# Side-chain preferences of a minibinder against a putative transcriptional regulator

The surface that the binder covers consists of two helical stretches and the loop between them, on a putative transcriptional regulator from Alphaproteobacteria. A minibinder of 74 residues meets it with two strands and three helices.

Target sequence: MPSTTMTIRVSADLKEKLDRLAAETRRSRSFLAEEAVSTYVARELAIVEGVNQGLEDVRQGRTVSHEEALSELASIIDAAERDCP

Starting binder sequence: SNENKTISILAEVMSDGKPREIVVRIDLAEIFEELRRLGISPRTQFRIAIREMIAFTDDEDVREYLRSLLEELA

Modelled complex:
Amino acid sequence: MPSTTMTIRVSADLKEKLDRLAAETRRSRSFLAEEAVSTYVARELAIVEGVNQGLEDVRQGRTVSHEEALSELASIIDAAERDCP
Amino acid sequence: SNENKTISILAEVMSDGKPREIVVRIDLAEIFEELRRLGISPRTQFRIAIREMIAFTDDEDVREYLRSLLEELA
């Protein structure tokens, strides 16, 4: 898995806090920064994908109206409660 | 069982005094799978999940729609 380099400018305060965290967790700054950024980017991309899936559902007619949604959600919730111990 | 249900709702809401069509996608299978192990009722699980969607959504029109949905399904 190839890696690459990205350079960012951060506040001195943030750098100091990252240095402290690296020391306390015994992880490199690069590891911590990549973990933080990858988590944020994955979350943002999941949101975008959800929007794109919803738009595709509109194009394909896989949508319900508000009234249909209320009926369907109530039915699904009621069915799930019947299966609940 | 409701293990694989995703619902995409096409709704018209008022945005700044003008009608706007929004689409809201709810993945019920994911909602019930995570919280079922905790013994929480499905109705409560649904409410928790919708409140999380409200907290994370950047779109105020979608947020207001989700609030009304939650109220009507109470």

At the outset, the binder's first strand pairs with the backbone of target V64, while its helices gather around target L70, L73, I76 and I77. All structures and outcomes here are computed, with each verdict resting on a predicted interface rather than an experiment. Each step makes several replacements in the working design, the best sequence so far.

## The paired strand and the helical face

Step 1 combines L10V and L69F, and predicted binding is weaker. In the first strand, V10 keeps the leucine's contact with target T63 and its backbone hydrogen bond to V64. In the third helix, F69 retains target L70 and L73 and adds A69. These contacts do not explain the decline.

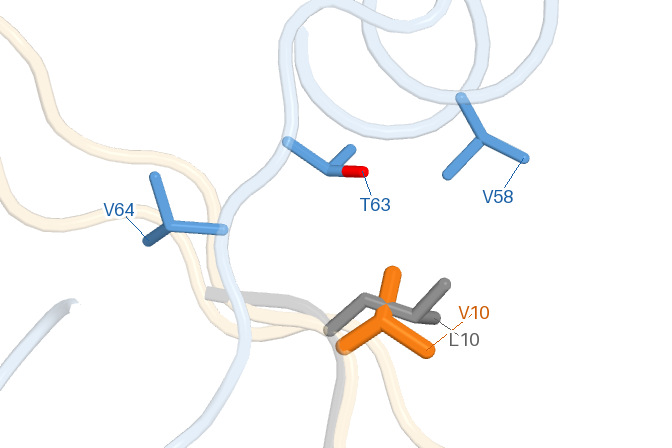
L10V beside target V58, T63 and V64, with the old side chain in gray, the new in orange and target residues in blue. In every panel, a dashed line is a polar contact in that particular model; the text counts only contacts that most of the models share.

Step 2 makes S8L, L10S, P42M and L69I, and the modelled interface deteriorates sharply. The variant cannot be placed reliably, so its contacts are unknown. Leucine cannot supply the side-chain hydrogen bond from binder S8 to target D57, and serine offers target T63 less surface than L10 does. Either may contribute.

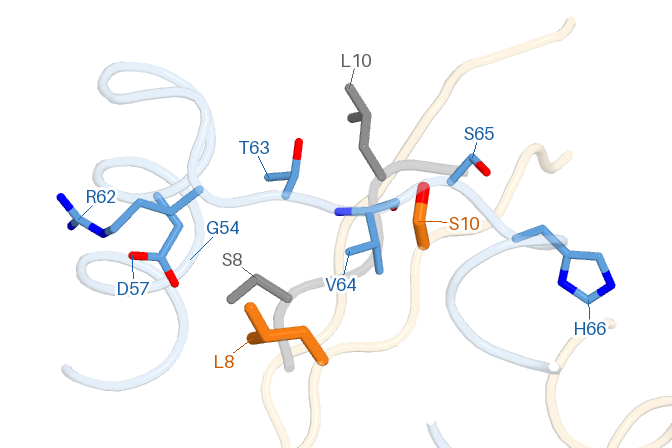
L10S and S8L near target D57, T63 and V64, with the variant laid onto the earlier pose.

With N2I, L28F, P42K and Y65Q, step 3 gives much weaker predicted binding and no dependable arrangement of the chains. In the working design, L28 lies against target L73 and I76, P42 against target A80, E81 and C84, and Y65 hydrogen bonds to target H66. With all three sites altered together, the cause remains open.

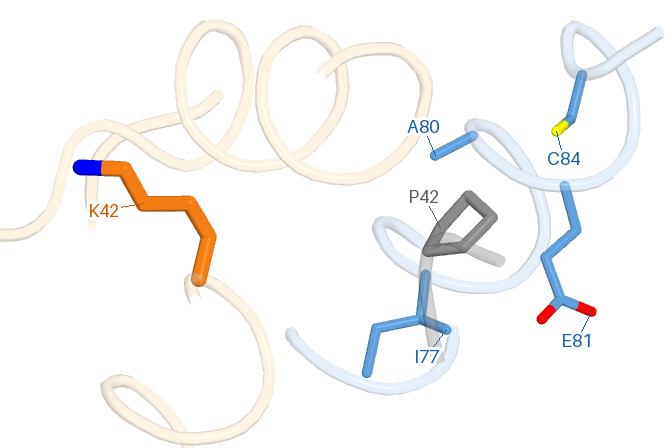
P42K near target I77, A80, E81 and C84, superimposed on the earlier pose.

Step 4 introduces S41A, F46L, F56L and L73F, leaving predicted binding about the same. Binder L46 still meets target L73 and I77, and the larger F73 extends to I77. However, L56 loses target R43, binder P42 leaves target C84, and binder R43 gives up target I77 and its salt bridge to D78. Gains and losses may offset each other, and nothing is kept.

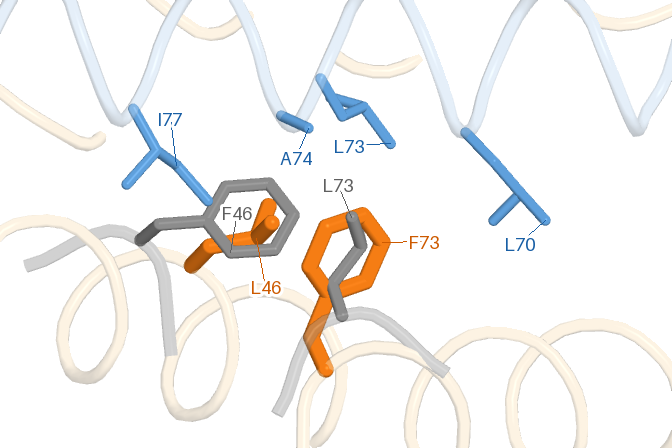
Binder L73F and F46L among target L70, L73, A74 and I77.

## The strands and the region around target D57

Step 5 pairs S8Q with L28F, and the modelled interface deteriorates greatly, leaving no trustworthy pose. Glutamine may be too long to reproduce serine's bond to target D57, or phenylalanine may crowd the leucine's site beside target L73 and I76. L28F also appears in step 3, but never alone.

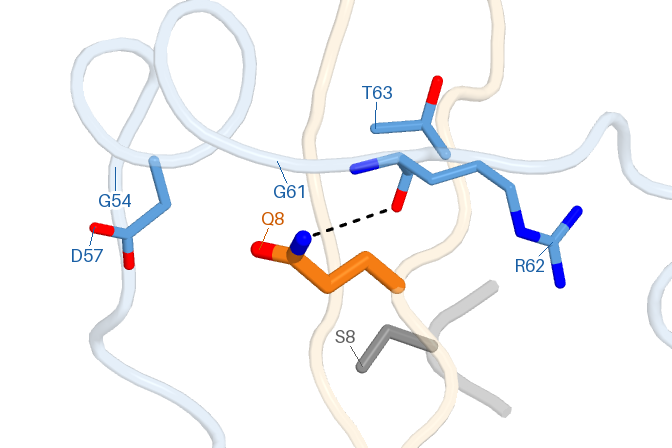
S8Q beside target G54, D57, R62 and T63.

Step 6 brings S8T, M53Q and D58H, and the modelled interface improves. Threonine preserves serine's hydrogen bonds to target D57 and the V64 backbone and, with its extra methyl group, also touches T63. In a binder loop, H58 hydrogen bonds to target E44, which the previously unengaged aspartate would tend to repel. Binder position 53 has no lasting contact before or after. Either new interaction could account for the gain, and all three replacements enter the working design.

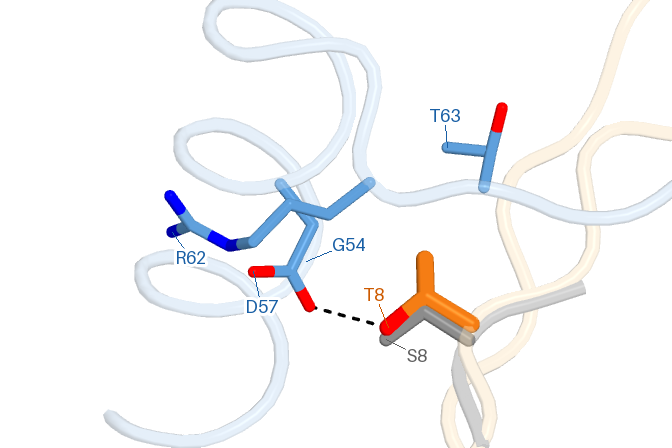
S8T beside target G54, D57, R62 and T63.

After T8H, I9M and F56K in step 7, predicted binding is far weaker and the binder's placement is uncertain. Histidine may not fit where T8 meets target D57, methionine alters the strand's contact with target A69, and lysine puts a positive charge where F56 touches target R43. Each is a plausible liability.

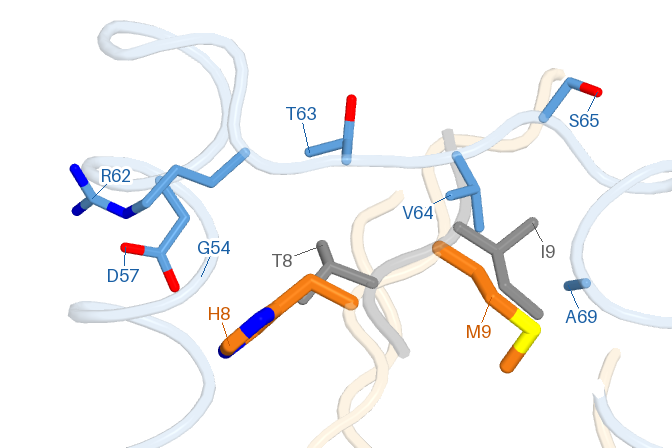
T8H and I9M near target D57, T63, V64 and A69.

Step 8 applies N2Y, L10F, R25Y and P42I, and the modelled interface deteriorates severely, with no reliable pose to inspect. In the working design's second strand, R25 lies along target G50 and Q53 and hydrogen bonds to the latter. A rigid ring may imitate that flexible side chain poorly, although the changes facing target T63, I76 and A80 could also matter.

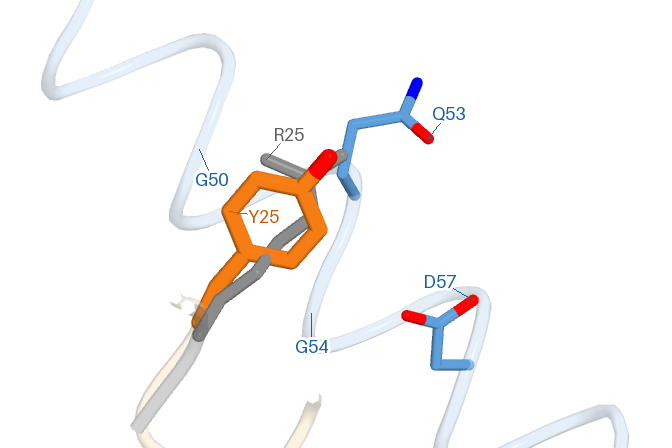
R25Y beside target G50, Q53, G54 and D57.

In step 9, L28V and T57A leave predicted binding essentially level. The shorter V28 keeps target I76 but no longer reaches target L73, which binder L69 also loses. Binder position 57 stays out of contact. Some thinning of this hydrophobic patch seems tolerable, but the working design is unchanged.

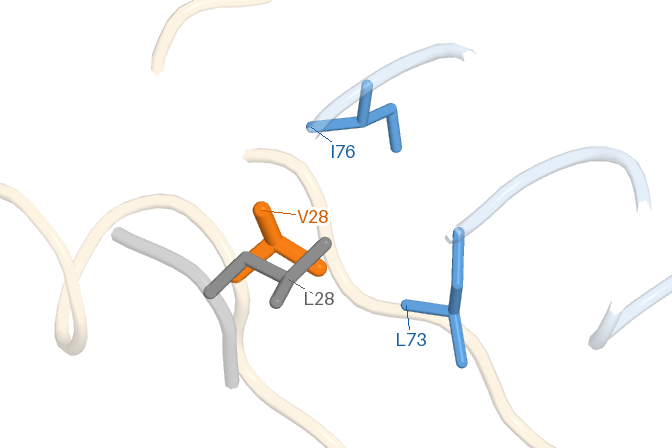
L28V facing target L73 and I76.

Step 10 combines T8S, L10S, V23F and R37E, and predicted binding weakens. Both serines maintain the backbone pairing with target V64, yet neither retains the packing against T63. Binder F23 holds target V58 but loses G54, while position 37 remains unengaged. The pattern suggests that strand pairing benefits from close side-chain packing around it.

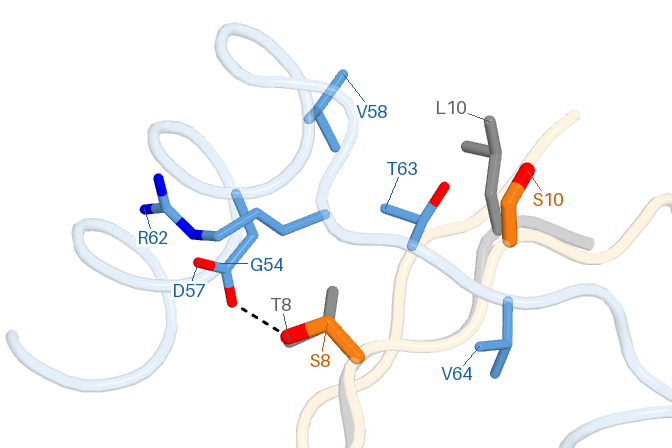
T8S and L10S near target D57, V58, T63 and V64.

Step 11 makes S1K, L10D and R43G, and the modelled interface deteriorates markedly. D10 keeps its backbone bond but loses target T63. Binder R43 normally rests on target I77 and forms salt bridges with D78 and E81, whereas glycine only grazes I77 and E81. Binder L73 also loses target A74, and position 1 stays unengaged. Losses on both strand and helices probably contribute.

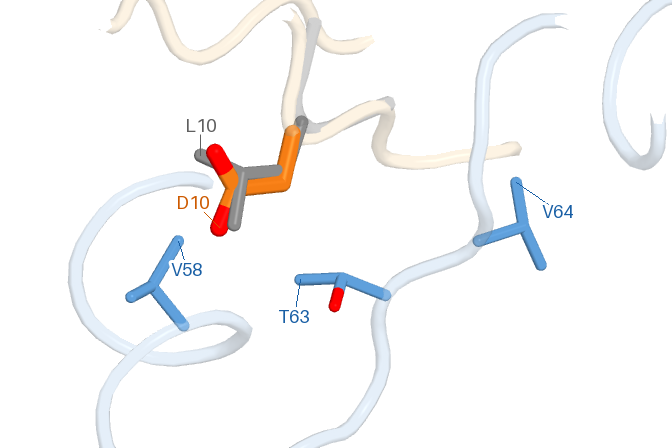
L10D beside target V58, T63 and V64.

## The hydrophobic patch and its charged margins

With F46L and F56N, step 12 produces no appreciable change in predicted binding. L46 covers target L73 and I77 as phenylalanine does. N56 stays against target R43 and, along with binder H58, gains target I47. Meanwhile, binder R43 loses its salt bridge to target D78 and its backbone hydrogen bond to E81, and binder L69 loses target L73. Neither replacement is retained.

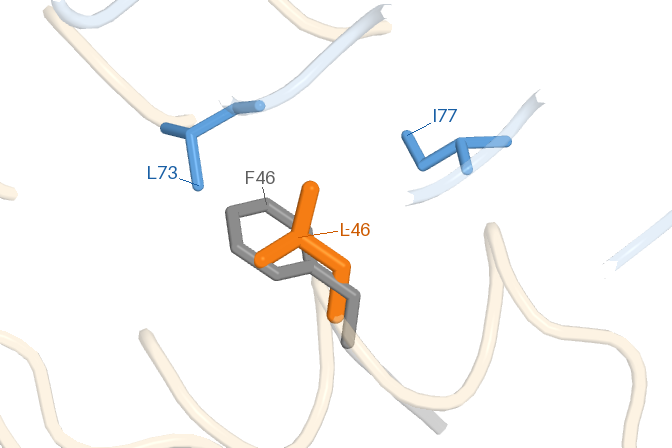
F46L against target L73 and I77.

Step 13 introduces I7V, F56D, R67K and L69I, and predicted binding is stronger. Where F56 simply rests against target R43, aspartate forms a salt bridge and also touches I47. V7 adds target A69 to its contacts with E72 and L73. Binder R25 gains a salt bridge to target D57, and binder I26 reaches target L73. Conversely, I69 only brushes the leucine's former partners, and binder R43 loses its backbone bond to target E81. Position 67 has no stable partner. Charge pairing is a likely, though unisolated, source of the gain, and all four replacements are carried forward.

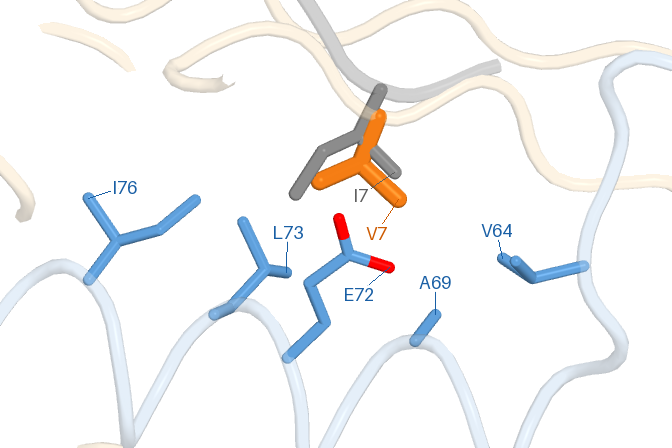
I7V among target V64, A69, E72, L73 and I76.

In step 14, L35N and F46L leave the modelled interface comparable. L46 again preserves contact with target L73 and I77, and the previously unengaged position 35 just reaches target C84. Helical packing shifts in both directions, while binder I26 loses target L73 and binder R43 its salt bridge to target E81. The working design stands.

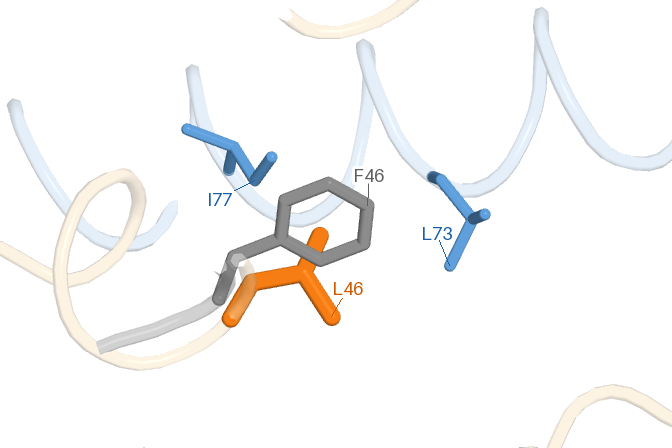
F46L beside target L73 and I77.

Step 15 couples F46L with A49G, and predicted binding holds steady. Leucine keeps the same partners, and binder position 49 has none in either form. Binder I26 loses target L73, and binder R43 loses its salt bridges to target D78 and E81, suggesting that these bridges are dispensable here. The variant is set aside.

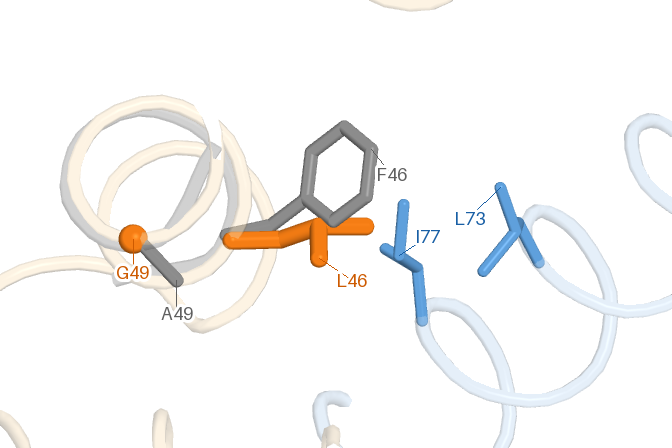
F46L and A49G with target L73 and I77.

Step 16 makes T8S, F46H and H58N, and predicted binding becomes far weaker. S8 retains the bonds to target D57 and V64, but the more polar H46 keeps only target I77, losing L73, and N58 loses the hydrogen bond to target E44. Binder R43 exchanges its salt bridge with target E81 for a backbone bond. New contacts with target L70 and C84 do not compensate, and positions 46 and 58 are the likelier causes.

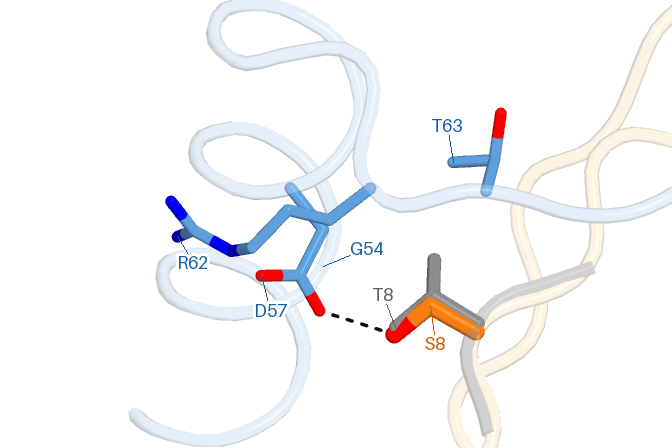
T8S beside target G54, D57, R62 and T63.

Step 17 pairs T6V with E52K, and the modelled interface improves. Valine gives up threonine's glancing contact with target E72, and binder position 52 has no persistent partner before or after. Binder N2 settles against target I76, while V7 loses target E72. The contacts do not clearly explain the gain, but both replacements are kept.

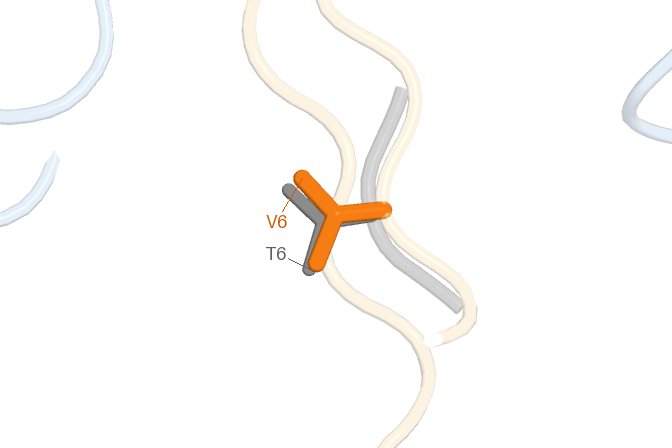
T6V, with no target residue near enough to be drawn.

## The interface as a whole

The design from step 17 is the best overall, with far stronger predicted binding than the start. It carries T6V, I7V, S8T, E52K, M53Q, F56D, D58H, R67K and L69I.

Final binder sequence: SNENKVVTILAEVMSDGKPREIVVRIDLAEIFEELRRLGISPRTQFRIAIRKQIADTHDEDVREYLKSILEELA

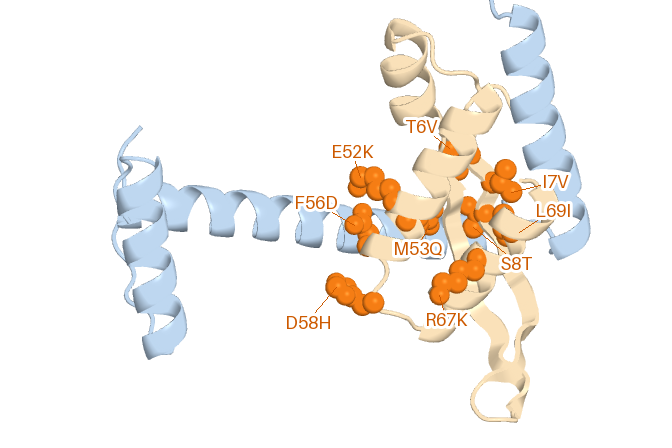
The final complex, with the target in pale blue, the binder in pale orange and side chains that differ from the start as orange spheres.

The predictions favor a first strand paired with target V64 through binder positions 8 and 10. Position 8 suits a small hydroxyl-bearing residue, particularly threonine, beside target D57 and T63. Aliphatic residues at 7, 9, 10 and 23 support the strands, and every variant replacing L10 fares worse.

On the helical face, the models favor hydrophobic cover for target L70, L73 and I77, with phenylalanine or leucine at binder positions 46 and 73. Around it, they favor complementary polar groups: binder R25 for target Q53 and D57, binder D56 for target R43, and binder H58 for target E44. Binder P42, R43 and Y65 remain in contact in the best design.

Since no replacement is tested alone, the cautions are inferences. The predictions argue against large side chains at binder position 8, small polar or acidic ones at 10, an aromatic ring at 28, glycine at 43 and histidine at 46.